Interviewer: The target is a DUF1508 domain-containing protein from Actinomycetota, with this sequence: MSGPRFVLVSGVLASGARRTSWPDRSGLAGEPGSGGRWVAWRLLGRNNHELGRSAVVFPTAEHVVDDVTSVRAGADDLTVAVLADGLQAEWRWRLLLDGRVVAVSSRSYLRQRECHYSASMFRQALPASTVPVVVTGPAELPR

The starting minibinder is: QLEVDYTAEELERFLELLKKLKKENPDDNDLASQYAIVAFDIEGDMTWDQLIELTKRAIEQARKEEAEEQ

Computed backbone of the complex, before any changes:
Amino acid sequence: MSGPRFVLVSGVLASGARRTSWPDRSGLAGEPGSGGRWVAWRLLGRNNHELGRSAVVFPTAEHVVDDVTSVRAGADDLTVAVLADGLQAEWRWRLLLDGRVVAVSSRSYLRQRECHYSASMFRQALPASTVPVVVTGPAELPR
Amino acid sequence: QLEVDYTAEELERFLELLKKLKKENPDDNDLASQYAIVAFDIEGDMTWDQLIELTKRAIEQARKEEAEEQ
């Protein structure tokens, strides 16, 4: 079993038959690359469940690796914000580094305690985490 | 719940990659799980065989949708 690790995900911001759902959920904080191409990260735990994800998208894998490096380096300085998600009494968390949101929960939680626990699991995974090898998705394979 | 946002051709090439990766890394199902997240936004443990089967189903769905578009 691999330990906690960052996985890079990517897509293209375009109207059409093909796109991923990531930017639609998080908005477009940050700058996509040429042609609307975006890259982002997700942190996986030991059971391959997602612990959390980047708060923004980036134009290149190099930007994502730099962001991961900064988040890991600042792990002791992260602060947690747990917020109600609309009128449904569901909860989401955000992690802030130097006043900027750097990571967000992957889903909402029905109970506030579950949300806090999820954030703590993300934070506890950071010291053992590794910077990932880029994994190529279907739209990125050469013809 | 399977969202297919790729062409059948893209998914067919992805399937060939997965078969190659399975041959080269038969016991590395953590790598298979990473590809499942990247391609299908599916988290959790996944074996190479489960991912290959899922990709075959995605190809069938993509071909059906492409035929209906014309």

All structures and outcomes here are computed predictions, unconfirmed by experiment.

What happens when the binder takes D5L and F14R together?

Designer: That mutant ranks far worse, so the starting design remains our template. The binder's loop residue D5 lay against target R18 and R19, hydrogen bonding to the R18 backbone, while F14 in helix 1 rested on target P138 and L141. The mutant cannot be placed reliably on the target. Putting a charge against that nonpolar patch is plausibly costly, but leucine also cannot make the aspartate's hydrogen bond, so either mutation could be responsible.

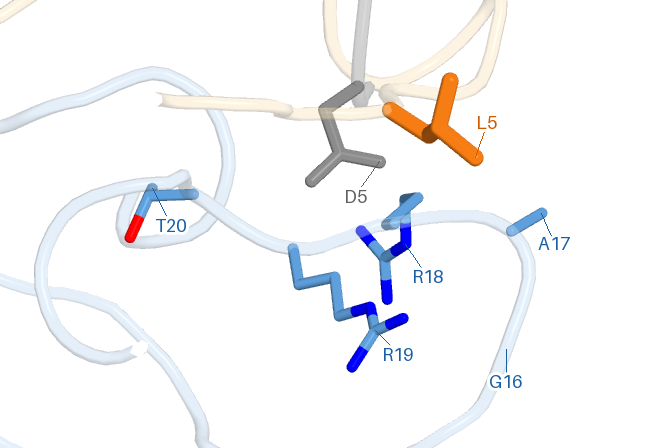
D5L laid onto the template's pose near target R18 and R19, with the old side chain gray, the new one orange and target residues blue. Here and below, any dashes link polar atoms that lie close in one sampled model; some don't hold up in repeat predictions, and the text doesn't count them.

Interviewer: What about Q34R, in helix 2?

Designer: It is a much poorer predicted binder. Q34 hydrogen bonded to target R5 and lay against R5 and V7, and with arginine no dependable binding arrangement emerges. A longer, positive side chain probably sits badly beside the target's own arginine.

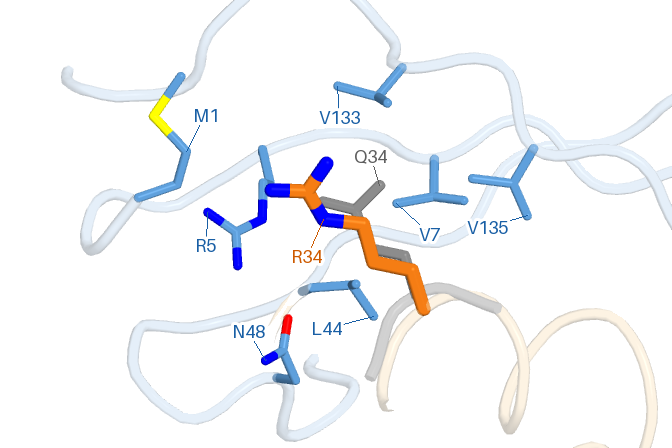
Q34R, with target residues including R5, V7 and L44.

Interviewer: And E43D, in the loop after helix 2?

Designer: It ranks better and becomes the template. E43 touched target H49 and hydrogen bonded to the backbone of target E50. D43 keeps those interactions, adds a hydrogen bond to H49 and nestles against E50, although binder I37 loses contact with target R42. The shorter side chain seems to position the same carboxylate more suitably for this target loop.

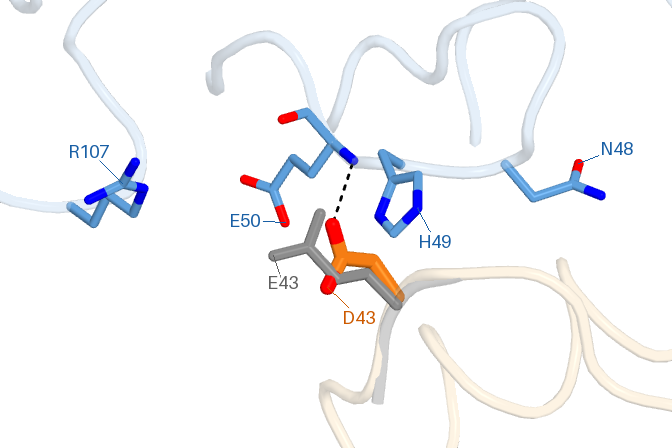
E43D beside target N48, H49 and E50.

Interviewer: How does E10K in helix 1 fare?

Designer: It ranks about the same and is not kept. E10 lay against target P138 and A139, whereas K10 hydrogen bonds to the backbone of target L141. Binder L11 and L17 lose their contacts with P138 and L141 respectively, while binder R13 is no longer near the like charge of target R143. The gains and losses may roughly cancel.

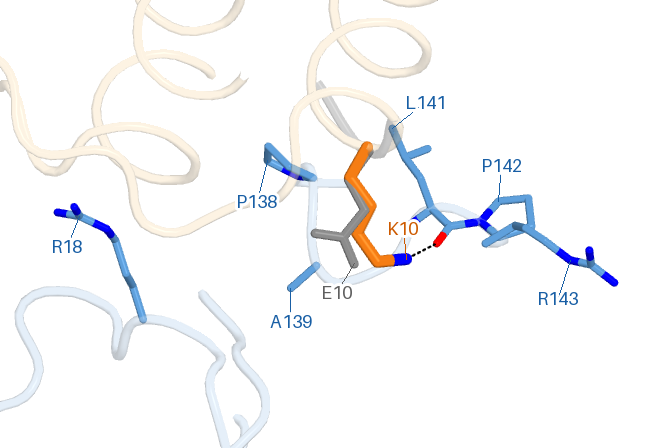
E10K near target P138, A139 and L141.

Interviewer: Suppose L17M is combined with D43N.

Designer: The pair underperforms in silico, and the template stands. In helix 1, M17 touches target L141 just as leucine did. N43 still meets target H49 and bonds to the E50 backbone, but gives up the H49 hydrogen bond and the close fit against E50. Those are the contacts aspartate had added, which points toward position 43, though methionine's effect is not separated out.

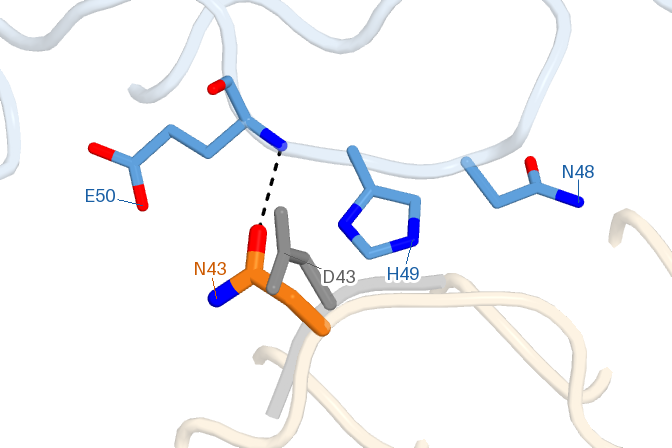
D43N with target N48, H49 and E50.

Interviewer: What do L17Y and Y35H do?

Designer: They are predicted to strengthen binding, and both enter the template. Y17 retains the contact with target L141 and also reaches target T136. In helix 2, H35 sits against target V135 as tyrosine did. The aromatic ring at 17 may cover more of the target's surface, but the gain belongs to the pair.

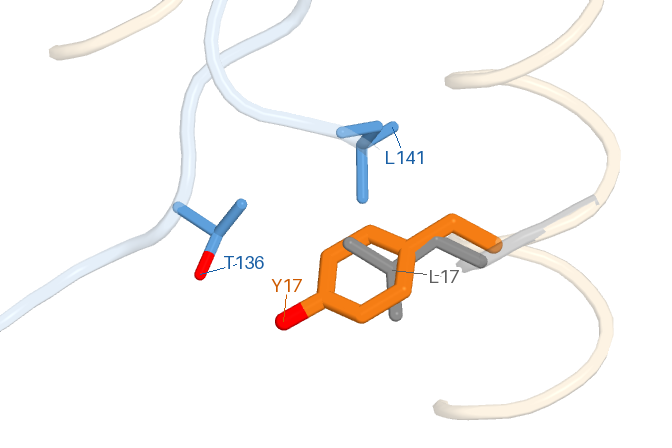
L17Y next to target T136 and L141.

Interviewer: And the neighboring mutations I37V and V38N, in helix 2?

Designer: This mutant is a far better predicted binder, and both mutations carry forward. I37 touched only target L44, while V37 meets R42 as well. N38 preserves valine's contact with target V135, adds V9 and hydrogen bonds to the S10 backbone. An amide can pair with exposed backbone groups on a strand, which valine's side chain cannot, and a smaller residue at 37 may help the helix settle.

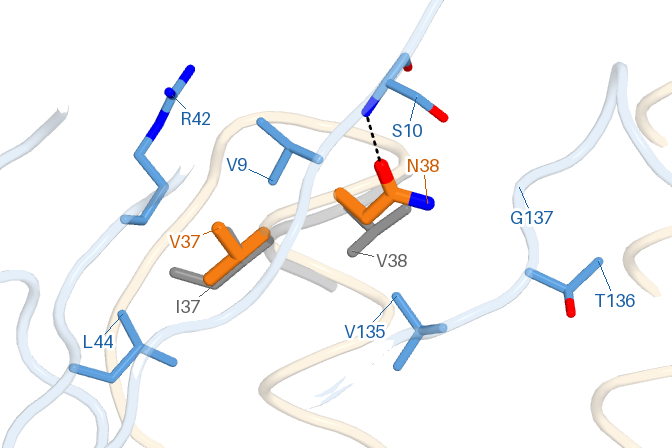
V38N and I37V among target V9, S10, R42, L44 and V135.

Interviewer: What comes of Y6I with D41Q?

Designer: The mutant is much less likely to bind, by the model. Both are binder loop positions: Y6 leaned on target P138 and A139, and D41 formed salt bridges with target R42 and R53, despite the like charge of target E50 nearby. No trustworthy complex is predicted after the change. Glutamine cannot form those salt bridges and isoleucine has no ring to lay against proline, so either loss could matter.

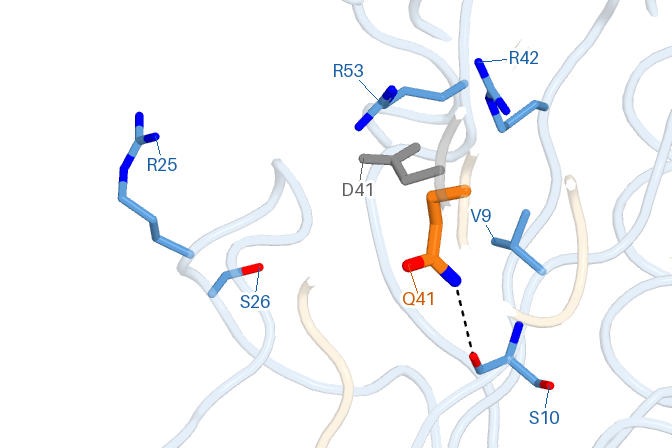
D41Q, with target residues including R25, R42 and R53.

Interviewer: How about F14V and Y17T?

Designer: They rank far worse than the template. F14 covered target G137, P138 and L141, with Y17 alongside on T136 and L141. The mutant's position on the target is uncertain. Valine and threonine are probably too short to replace those rings, and branching close to the backbone also makes them less suited to a helix.

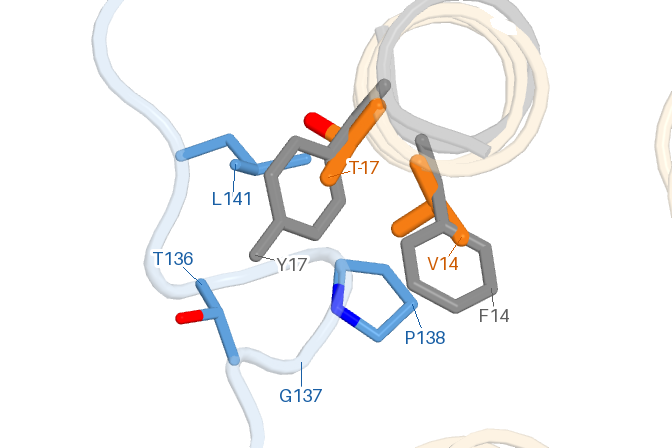
F14V and Y17T laid onto the template's pose, by target T136, G137, P138 and L141.

Interviewer: What is the result for R13Q plus G44I?

Designer: They are predicted to weaken binding greatly. R13 in helix 1 lay along target R143, and the binder's loop residue G44 made a backbone-to-backbone hydrogen bond with target N48. The mutant has no reliable docked structure to inspect. Glycine permits backbone shapes that isoleucine resists, so the loop may be distorted, but R13Q could contribute too.

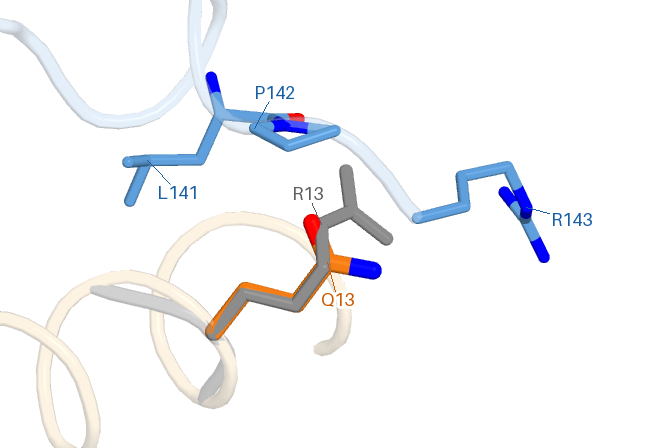
R13Q laid onto the template's pose, near target L141, P142 and R143.

Interviewer: And Y17W together with A39I?

Designer: That mutant underperforms in silico by a wide margin. W17 still contacts target T136 and L141, and I39 in helix 2 touches target P138 as alanine did. Elsewhere, binder L11 leaves P138, binder N38 leaves target V9, and binder D41 loses its salt bridge to target R53, while binder D5 picks up target G11 and V12. Extra bulk at one or both positions may shift the binder out of place.

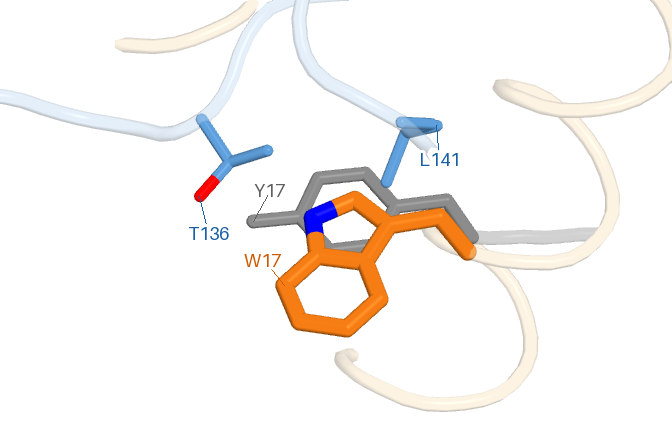
Y17W beside target T136 and L141.

Interviewer: What does H35L do alone?

Designer: Predicted binding is essentially unchanged, so the template keeps histidine. Leucine rests on target V135 just as histidine did, and binder N38 gains a hydrogen bond to the V135 backbone without evident benefit. Tyrosine, histidine and leucine all reach V135, suggesting a fairly tolerant position.

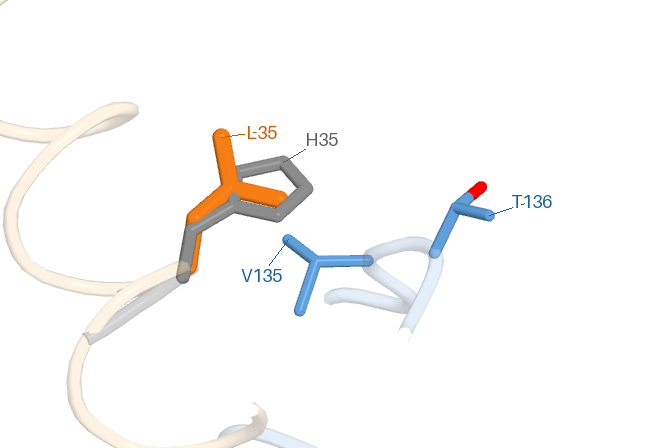
H35L with target V135 and T136.

Interviewer: Where does E10R with N38A land?

Designer: It ranks far worse. R10 keeps the contact with target P138, drops A139 and hydrogen bonds to the backbones of P138 and L141. A38 hardly reaches target V9, S10 or V135, all of which asparagine engaged, and binder Q34 loses its hold on target R5. Since lysine was tolerated at 10 in an earlier template, N38A is the likelier cause, although it is not isolated here.

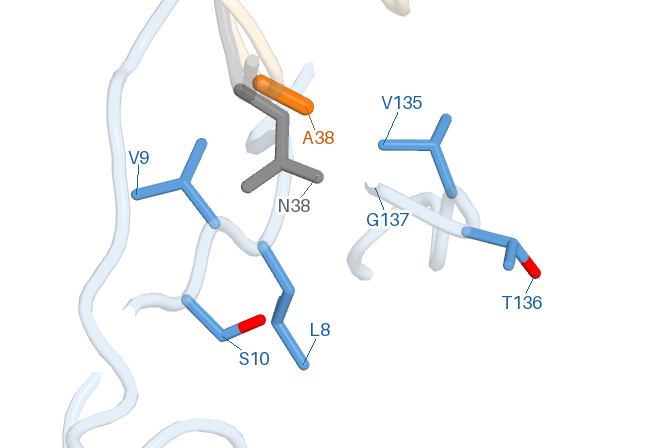
N38A, with target residues including V9, S10 and V135.

Interviewer: What about D30S, early in helix 2?

Designer: By the model, it is far less likely to bind. D30 hydrogen bonded to target N48 and to both the side chain and backbone of target S2. Serine merely grazes target R5, and a new contact between binder Q34 and target V133 does not compensate. A small hydroxyl apparently cannot bridge S2 and N48 as the carboxylate does.

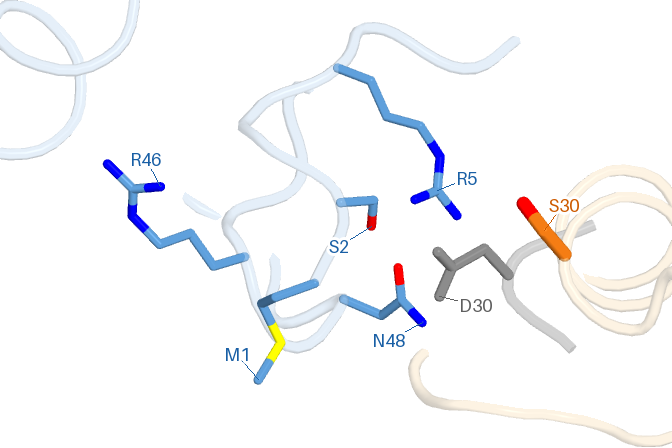
D30S near target S2, R5 and N48.

Interviewer: And N38V, which restores the starting residue?

Designer: It is a poorer predicted binder, so asparagine stays. Valine holds on to target V135 but loses V9 and the hydrogen bond to the S10 backbone. This single change shows that N38 itself contributes in the prediction, probably by engaging that strand. The drop is smaller than the earlier joint gain, hinting that I37V helped as well.

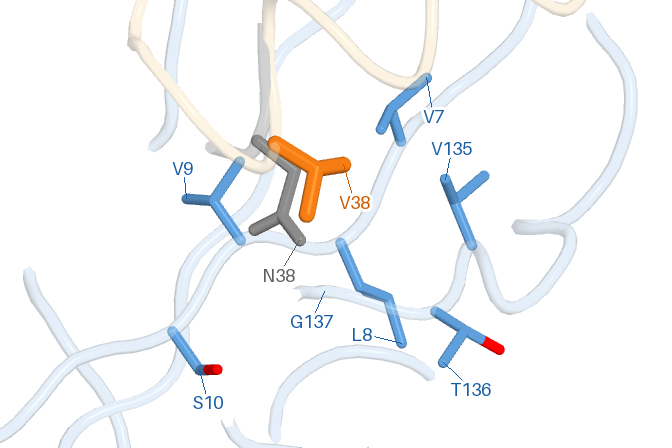
N38V alongside target V9, S10 and V135.

Interviewer: How does V37A compare?

Designer: It is predicted to weaken binding sharply and is not kept. V37 fitted against target R42 and L44, whereas alanine only brushes R42. Binder Q34 and D43 also lose their close fit against target R5 and E50 respectively, though binder D5 gains a backbone hydrogen bond to target R19. Size seems to matter here, with alanine too small and isoleucine possibly larger than ideal.

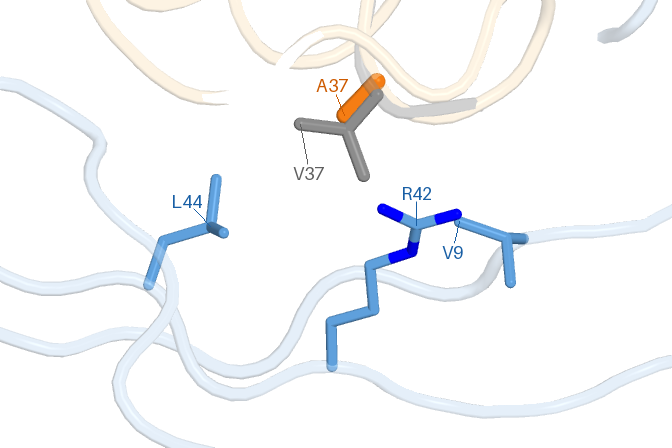
V37A with target V9, R42 and L44.

Interviewer: Which design is best overall?

Designer: The template carrying L17Y, Y35H, I37V, V38N and E43D. It ranks far better than the start, and its interface is predicted with confidence. Its sequence is: QLEVDYTAEELERFLEYLKKLKKENPDDNDLASQHAVNAFDIDGDMTWDQLIELTKRAIEQARKEEAEEQ

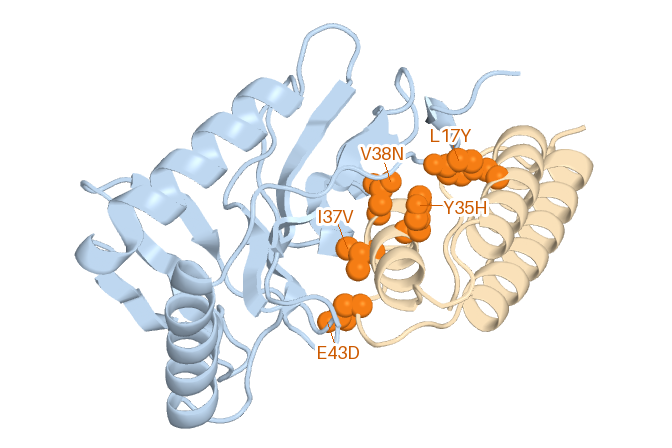
The whole final complex, with the target pale blue, the binder pale orange and the side chains that differ from the start as orange spheres.

Interviewer: So what does this target want from a binder?

Designer: The predictions favor aromatic side chains against the target stretch from T136 to L141, supplied by the binder's Y6, F14 and Y17, although that evidence comes from paired mutations. On binder helix 2, they favor aspartate at 30 to bridge target S2 and N48, glutamine at 34 beside target R5, valine at 37 against target R42 and L44, and asparagine at 38 to reach the target's S10 backbone.

In the following binder loop, they favor aspartate at 43 for target H49 and E50 and, less certainly, aspartate at 41 for target R42 and R53 and glycine at 44 for the target's N48 backbone. Binder positions 10 and 35 appear more forgiving.

The predictions argue against arginine at 34 and against trimming the side chains at 30 or 37. The paired mutants also suggest avoiding a charged or small residue at 14, alanine at 38, and added bulk at 17 and 39 together.